# Mutating a minibinder against an L,D-TPase catalytic domain

The target is an L,D-TPase catalytic domain-containing protein from Verrucomicrobiota.

Target sequence: MVISLSRQRAFVYVGNRLAIDSPICSGKRTGMTPKGQFTILEKDLNHRSTIYGNFVDNLGRVVKAGVSTRIDSAPSGTHFVGAPMKRFLRMTLKGIGLHAGYLPGYPDSHGCIRLPADMATIIYNMVPLGTPVVVE

Starting binder: MLTEKELLEKARKKYEKKARKFYEKNKKKIGLTYEEFRDIFMMGFAQTAEQLLKKGQFTEDSFDYKF

Predicted complex (target, then binder):
């Protein structure tokens, strides 16, 4: 699999033959989505982020949105609810990977590679564990 | 009430239909035959379904993620 940050596209090959060409949304700032060579380390159909999400109250109301468990503490009477990352394909141990998400037409994530929902389904089923991923 | 087998076959039909629709929309760019594409895609479906069934986690919503 080849991820082009400059083109904001993902390309999946079977051998040397193109199988999928998908739009993506990568990290908002340079360096948020790491370049290099990776493999698919884990697949999780209904993953939730352990880092990024919201603090919610006991009624499920969002009290504080867009939080990071690395820098934010939960207000009294709230708990962390991780952002959904459906059809997750893990690239790094720290939680960078591909998943279904919203594509606004420009780079906007915290570092993960968002795919359109239909493309996330197609890619998730065609990409086994250990598939090489080149981010360029 | 649908049994696990009936839920599996319903999901299989949905996924096979999605594979065909995607292939027909994109076939000019795809370097595979439909049969090659379908077989790879449906293998991924079968593996995910098997894991969910083994864990007792297969429900009506397991494969209802928006197509």
């Amino acid at each position: 699999m080849v991820i082009s940050l400059s083109r904001q596209r993902a390309f999946v090959y079977v051998g040397n033959r193109l199988a999928i060409d998908s739009p993506i949304c990568s990290g908002k700032r340079t360096g948020m989505t790491p370049k290099g060579q990776f493999t698919i380390l884990e697949k999780d159909l209904n993953h939730r982020s352990t880092i990024y999400g919201n603090f919610v109250d006991n009624l499920g109301r969002v009290v504080k949105a867009g939080v990071s468990t690395r820098i934010d503490s939960a207000p009294s009477g709230t708990h962390f609810v991780g952002a959904p990352m459906k059809r997750f394909l893990r690239m790094t141990l720290k939680g960078i990977g591909l998943h279904a998400g919203y594509l606004p037409g420009y780079p906007d994530s915290h570092g993960c590679i968002r795919l359109p929902a239909d493309m996330a389904t197609i890619i998730y089923n065609m990409v086994p564990l250990g598939t090489p991923v080149v981010v360029e | 009430m649908l049994t696990e087998k009936e839920l599996l076959e319903k999901a299989r039909k949905k996924y096979e239909k999605k594979a065909r629709k995607f292939y027909e929309k994109n076939k000019k760019k795809i370097g595979l035959t439909y049969e090659e594409f379908r077989d790879i895609f449906m293998m991924g479906f079968a593996q995910t379904a098997e894991q969910l069934l083994k864990k007792g986690q297969f429900t009506e919503d397991s494969f209802d993620y928006k197509f």

Every structure and binding effect here is a computed best guess, and none has been measured.

## Candidate 1: F22L

F22, in the binder's first helix, rests against M119 and I122 on a target helix. Replacing it with leucine is predicted to be highly advantageous, and this candidate becomes the current lead.

L22 keeps I122 and meets target D118 and T121 in place of M119. Binder K25 gains a salt bridge to D118, while binder I30 and G31 give up contacts with target A19 and L18. The smaller, branched side chain probably lets the helices settle together in a way the ring prevents.

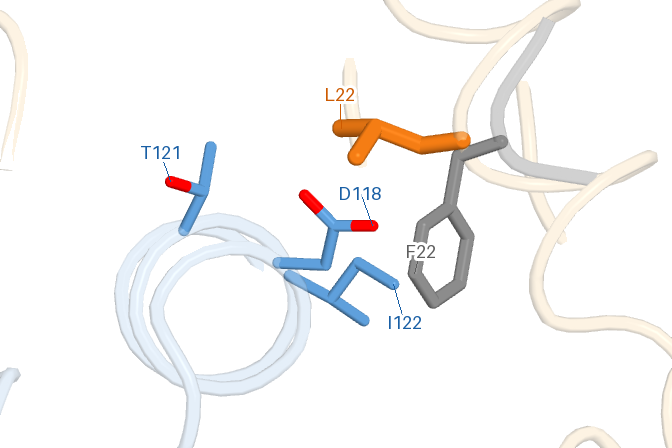
F22L beside target D118, T121 and I122, with the old binder laid onto the new pose, the old side chain in gray, the new one in orange and target residues in blue. The close-ups each come from a single predicted structure, whose polar contacts are dashed; a bond that most other predictions lack is treated as absent in the text.

## Candidate 2: K25L

Binder K25, about a turn further along, lies against target D118 and forms that salt bridge. Leucine here is predicted to be tolerated, and the lead is unchanged.

L25 only grazes D118. The ion pair apparently adds little, as is common where water competes for both charges.

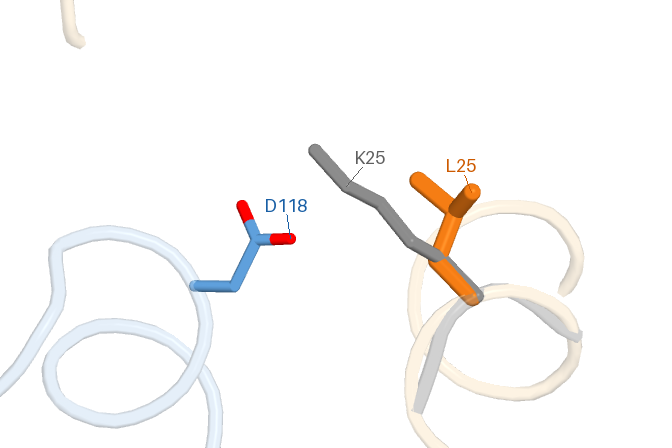
K25L with target D118.

## Candidate 3: L22R

Arginine replaces binder L22, which sits against target D118, T121 and I122. This candidate is predicted to bind far more weakly and is dropped.

No reliable pose emerges, so its contacts cannot be read. Arginine could in principle pair with D118, but fitting a long, charged side chain into leucine's space likely costs too much.

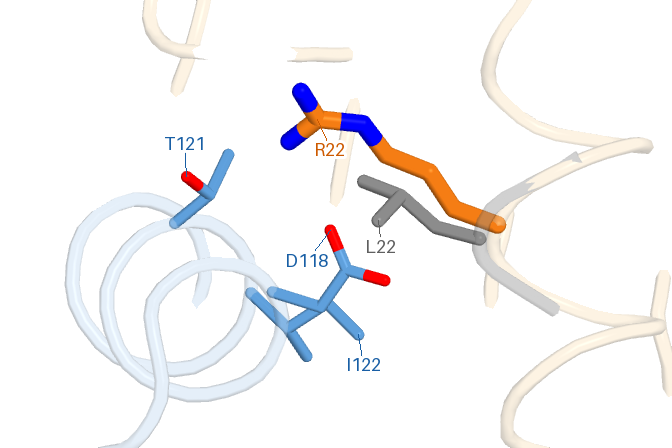
L22R with target D118, T121 and I122.

## Candidate 4: S62A

S62, in the binder's C-terminal loop, only brushes target L45. The alanine mutation is predicted to be advantageous and joins F22L in the current lead.

A62 makes just glancing contact with target L45, N46 and R87. However, the backbone of binder F63 gains a hydrogen bond to R87, and binder K18 no longer sits near that like-charged arginine. The benefit may come from how the loop settles.

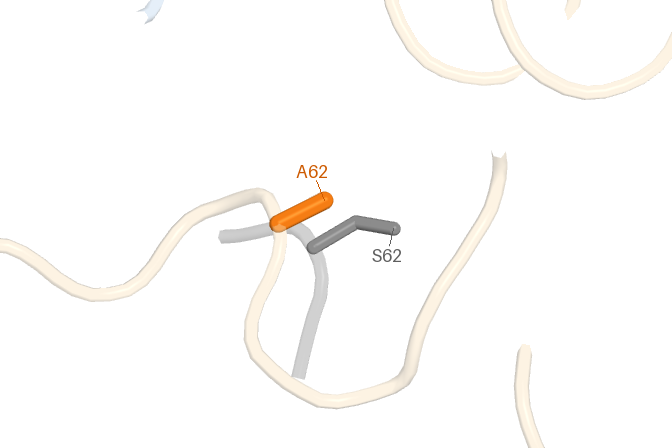
S62A, with no target residue close enough to be drawn.

## Candidate 5: G31S

G31, in the loop between the binder's helices, forms a backbone-to-backbone hydrogen bond with A19 on a target strand. Serine is predicted to be tolerated without a clear gain, so glycine stays.

S31 keeps the bond and adds side-chain contact with A19. Since the bond uses only main-chain atoms, a small side chain can presumably come or go.

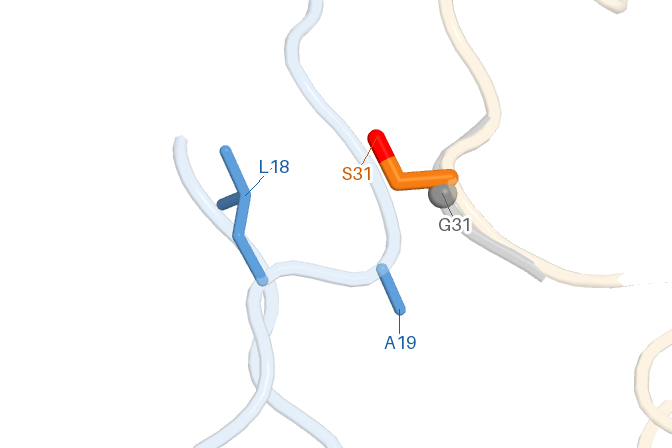
G31S with target L18 and A19.

## Candidate 6: I40H

Binder I40, in the second helix, covers target V14 and M126 and is mutated to histidine. The result is predicted to bind more weakly and is not kept.

H40 reaches the same residues, but a polar ring is probably a poorer partner for these greasy side chains. Binder K18 also ends up near target R87 again.

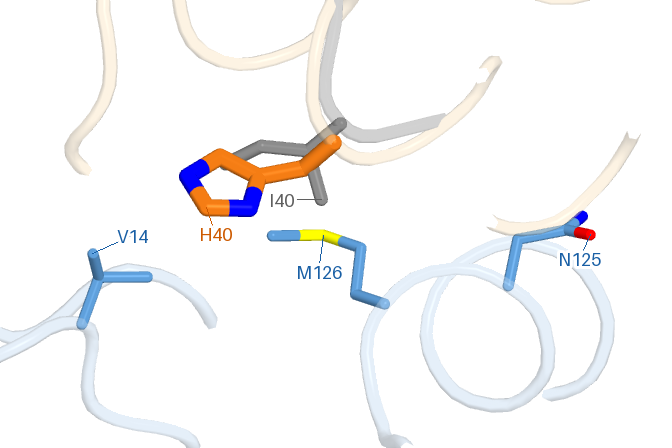
I40H with target V14, N125 and M126.

## Candidate 7: F41S

Next door, binder F41 lies across T121, I122 and N125 on the target helix. Swapping it for serine is predicted to be damaging, and the lead keeps F41.

S41 retains only a faint contact with N125. Removing the ring likely leaves a gap over the helix that a small, polar residue cannot fill.

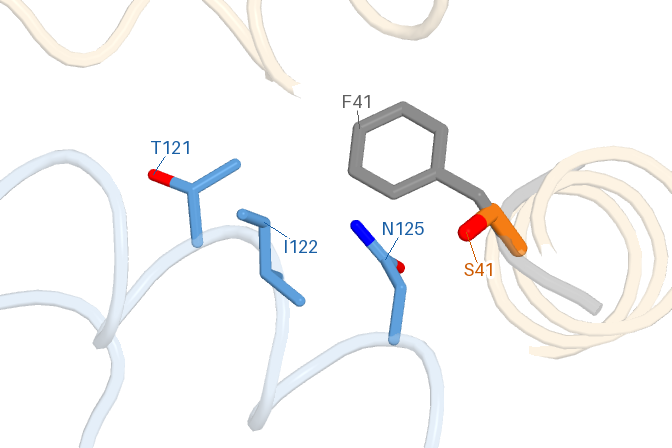
F41S with target T121, I122 and N125.

## Candidate 8: Y15M

Y15, in the binder's first helix, skims target R87, T121 and N125 in the current lead. With methionine, the binder is predicted to bind more tightly, so Y15M is carried forward with F22L and S62A.

M15 has no consistent target contact, but the backbone of binder F41 gains a hydrogen bond to target N125. The bulky tyrosine may have been keeping its neighbours from seating well.

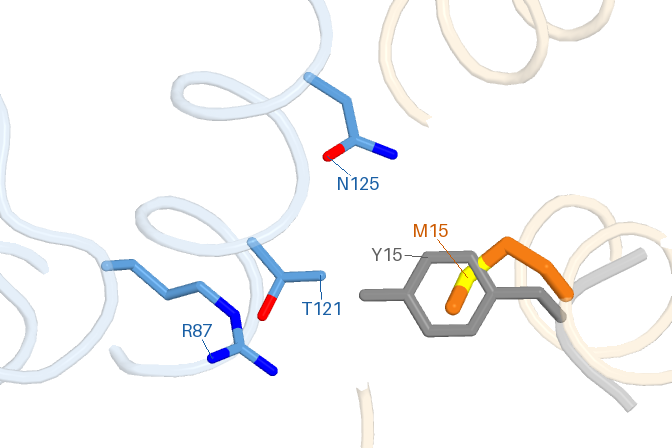
Y15M with target R87, T121 and N125.

## Candidate 9: L22F

This mutation restores the original phenylalanine in place of binder L22, which contacts target D118, T121 and I122. It is predicted to be severely damaging and is discarded.

F22 leans toward target I20 and M119 while keeping I122. Binder I30 and G31 regain their starting contacts, but K25 and N26 lose their polar bonds to target D118. The ring seems to pull the binder back toward its starting pose, which supports the reading of candidate 1.

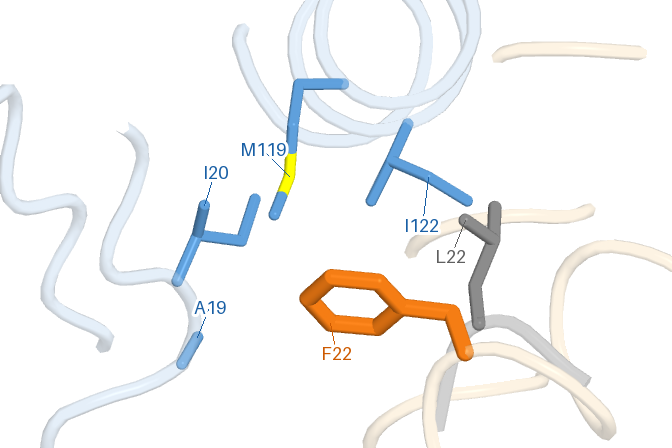
L22F with target A19, I20, M119 and I122, the old binder laid onto the new pose.

## Candidate 10: G44D

Aspartate replaces G44, which sits in the binder's second helix and only just reaches target N125. The candidate is predicted to bind much more weakly, so G44 stays.

D44 makes marginal contact with target K43 and N125, with no salt bridge to the lysine. The bond from binder F41 to N125 disappears, and binder T48 and F63 both come off target L45. A charged side chain probably pries apart a close approach that glycine allows.

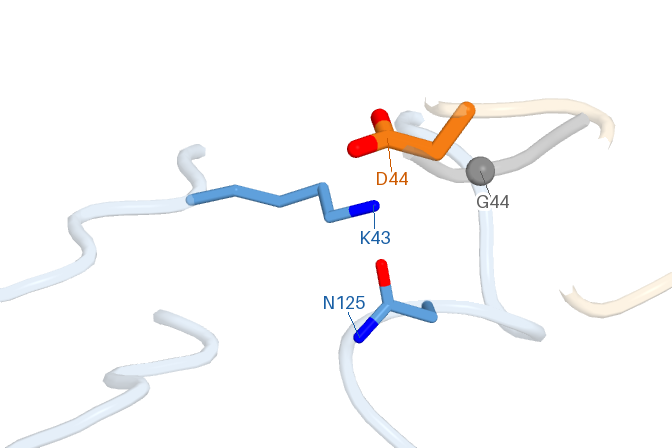
G44D with target K43 and N125.

## Candidate 11: L22Y

Binder L22, seated on target D118, T121 and I122, is changed to tyrosine. A large loss of binding is predicted, and the lead stands.

Like phenylalanine, Y22 shifts onto target I20 and M119, and the bonds from binder K25 and N26 to D118 break. Binder K29 gains a salt bridge with target D21 but also approaches the like-charged R9. Both large rings appear to force the same less favorable pose.

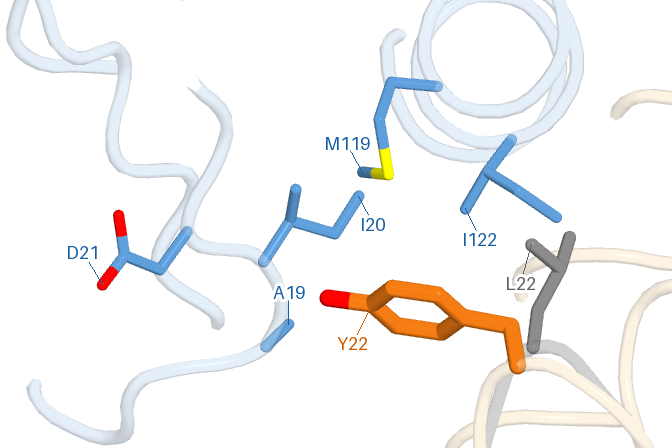
L22Y with target A19, I20, D21, M119 and I122, the old binder laid onto the new pose.

## Candidate 12: L22H

Histidine now takes the place of binder L22 against target D118, T121 and I122. This is predicted to be very damaging and is not adopted.

H22 touches the same residues, and the only loss is between binder Y65 and target R87. The contacts do not explain so large a drop, though burying polar ring nitrogens against I122 might.

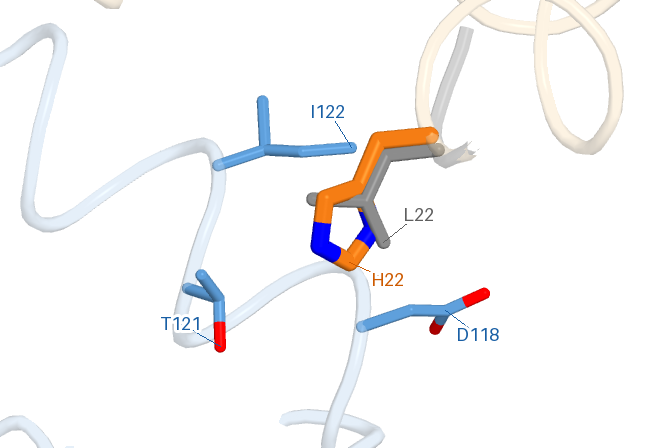
L22H with target D118, T121 and I122.

## Candidate 13: N26F

N26, in the binder's first helix, hydrogen-bonds to target D118 and leans on M119. The phenylalanine variant is predicted to bind far more weakly, so asparagine remains.

F26 lies against both residues but cannot donate the hydrogen bond, and binder K29 moves near the positive target R9. Covering a carboxylate with a bulky, nonpolar ring is the likely cost.

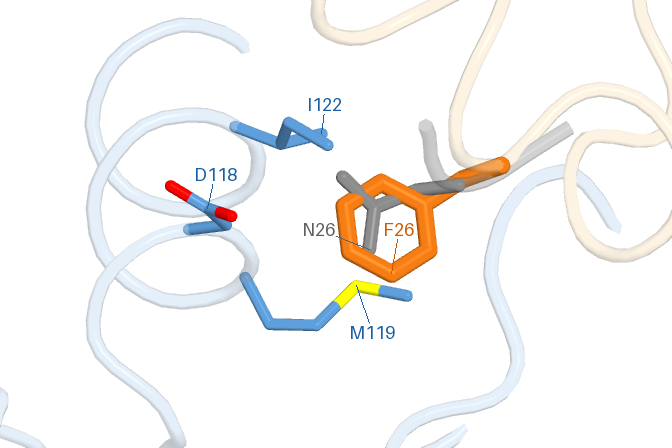
N26F with target D118, M119 and I122.

## Candidate 14: L22Q

Glutamine replaces binder L22 at its site on target D118, T121 and I122. The mutation is predicted to be strongly damaging, and leucine stays.

Q22 loses T121. The hydrogen bonds from binder N26 to D118 and from binder F41 to target N125 also go, although binder A62 gains one to target N46. Glutamine is near leucine in size, which suggests the site needs nonpolar character as well as fit.

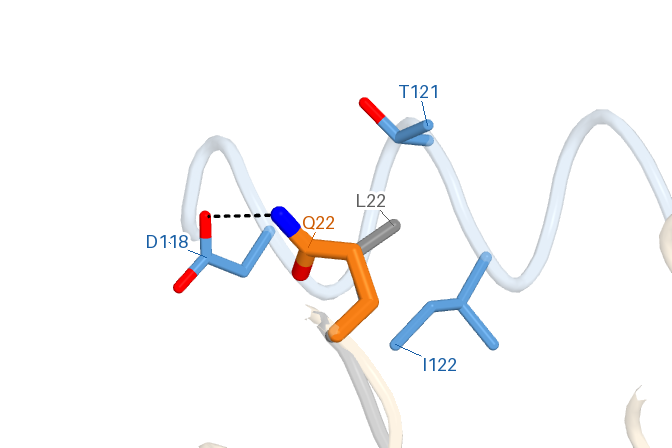
L22Q with target D118, T121 and I122.

## Candidate 15: M15A

Binder M15, which has no lasting contact with the target, is trimmed to alanine. The change is predicted to be advantageous, and the current lead now carries A15, L22 and A62.

A15 has no steady contact either, but the binder's C-terminal loop rearranges. Y65 leaves target K86, R87 and A100 for T121, F67 picks up K86, and the A62 backbone bonds to target N46. The trend from tyrosine through methionine to alanine suggests that less bulk here gives the loop room to settle.

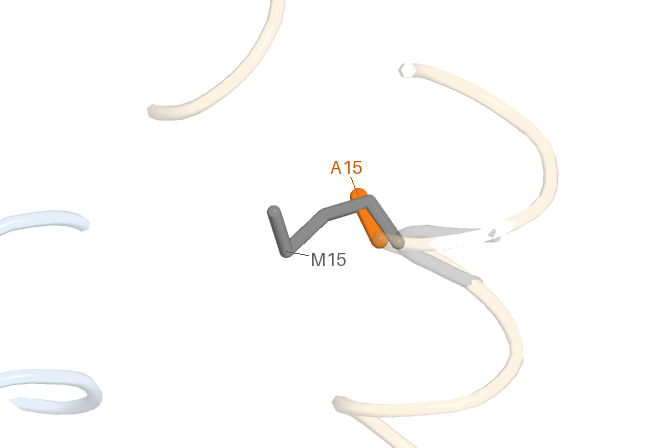
M15A, with no target residue near enough to be drawn.

## Candidate 16: L52A

L52, in the binder's second helix, has only a light contact with target L45. With alanine in its place, the candidate is predicted to bind much more weakly and is set aside.

A52 has no consistent target contact, binder F63 comes off L45, and binder A62 loses its bond to target N46. L52 probably braces the C-terminal loop, so it can matter while hardly touching the target.

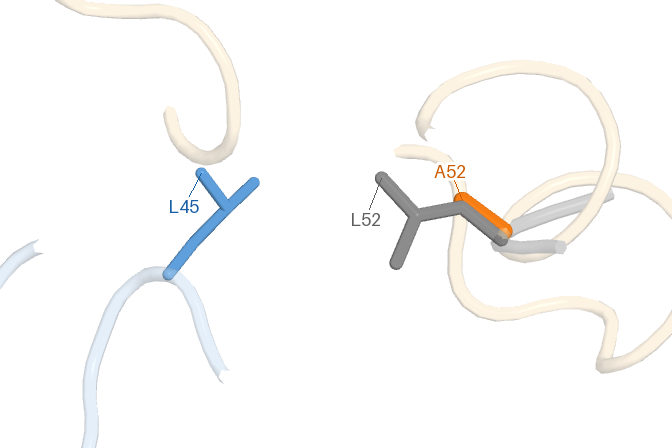
L52A with target L45.

## Candidate 17: I30H

Binder I30, in the loop between the helices, sits against I20 on a target strand. Histidine here is predicted to be damaging, so the lead keeps isoleucine.

H30 only skims target A19, I20 and I122, and binder N26 loses its hydrogen bond to target D118. A flat, polar ring presumably nests less well among these aliphatic residues.

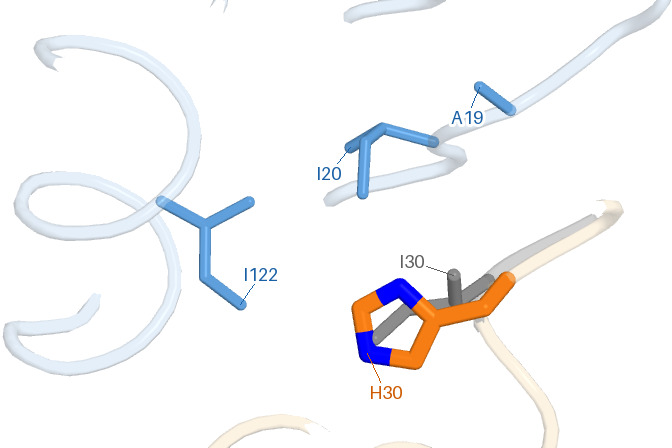
I30H with target A19, I20 and I122.

## Candidate 18: I40V

Binder I40, against target V14 and M126, is shortened to valine. This is predicted to be tolerated, leaving the lead as it is.

V40 keeps M126 and lets go of V14. Since histidine touches both and fares worse, nonpolar character seems to count for more than reach.

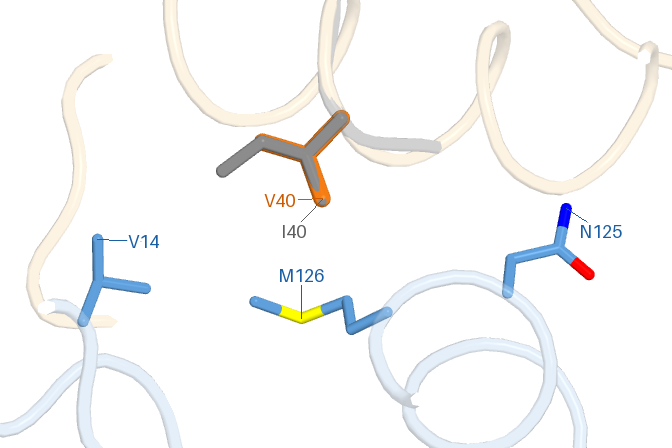
I40V with target V14, N125 and M126.

## Candidate 19: Y65K

Y65, in the binder's C-terminal loop, rests on target T121 and is mutated to lysine. The candidate is predicted to bind far more weakly and is not kept.

K65 finds no steady partner. Binder A62 and F63 lose target N46 and L45, with binder K66 moving onto L45 instead, and the backbone bond to target N125 passes from binder F41 to F45. The ring likely anchors the loop, and a positive charge may also be unwelcome near target K86 and R87.

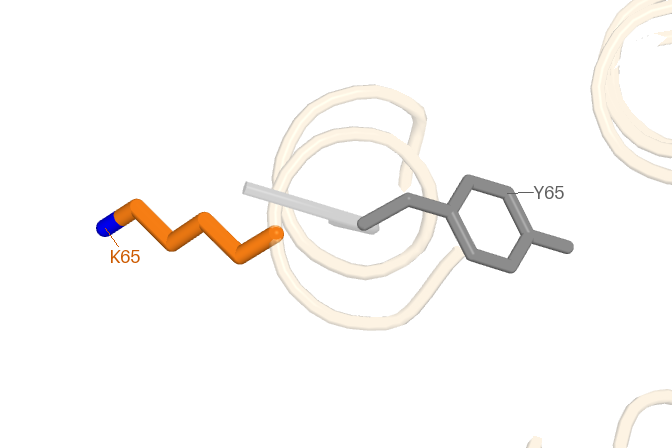
Y65K, the old binder laid onto the new pose, with no target residue close enough to be drawn.

## The resulting design

The best design overall is candidate 15, which differs from the start by Y15A, F22L and S62A. It has a confidently modelled interface and is predicted to bind much more tightly than the starting binder.

Final binder: MLTEKELLEKARKKAEKKARKLYEKNKKKIGLTYEEFRDIFMMGFAQTAEQLLKKGQFTEDAFDYKF

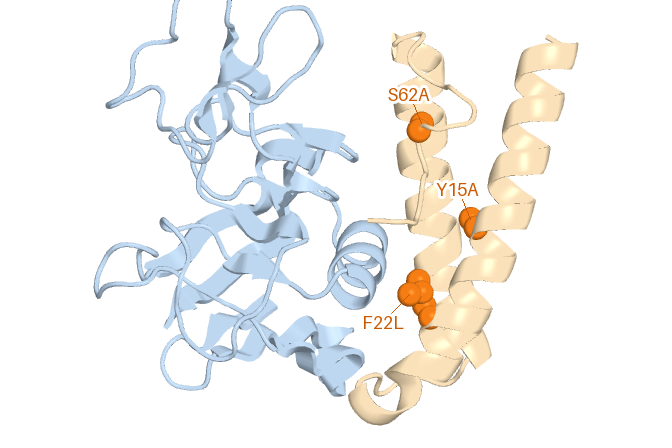
The whole final complex, with the target in pale blue, the binder in pale orange and the side chains that differ from the start as orange spheres.

## What this target wants from a binder

The predictions center on the target's helical stretch from D118 to M126. They favor leucine at binder position 22, against D118, T121 and I122, and every aromatic, polar or charged alternative tried there fares far worse. They also favor a large hydrophobic residue such as F41 over T121, I122 and N125, and a compact hydrogen-bond donor such as N26 beside D118. The salt bridge from binder K25 looks dispensable.

Toward the target's strands, aliphatic side chains are preferred to histidine, with isoleucine at binder 30 against target I20, and isoleucine or valine at binder 40 against target M126. The backbone bond to target A19 accepts glycine or serine at binder 31.

The binder's C-terminal loop lies along target L45, N46, K86 and R87, and is modelled to do best with alanine at 62, tyrosine at 65 and a small residue at binder 15. The predictions argue against lysine at 65, aspartate in place of binder G44, and trimming binder L52. Those last two residues show why a faint target contact does not make a position free to change.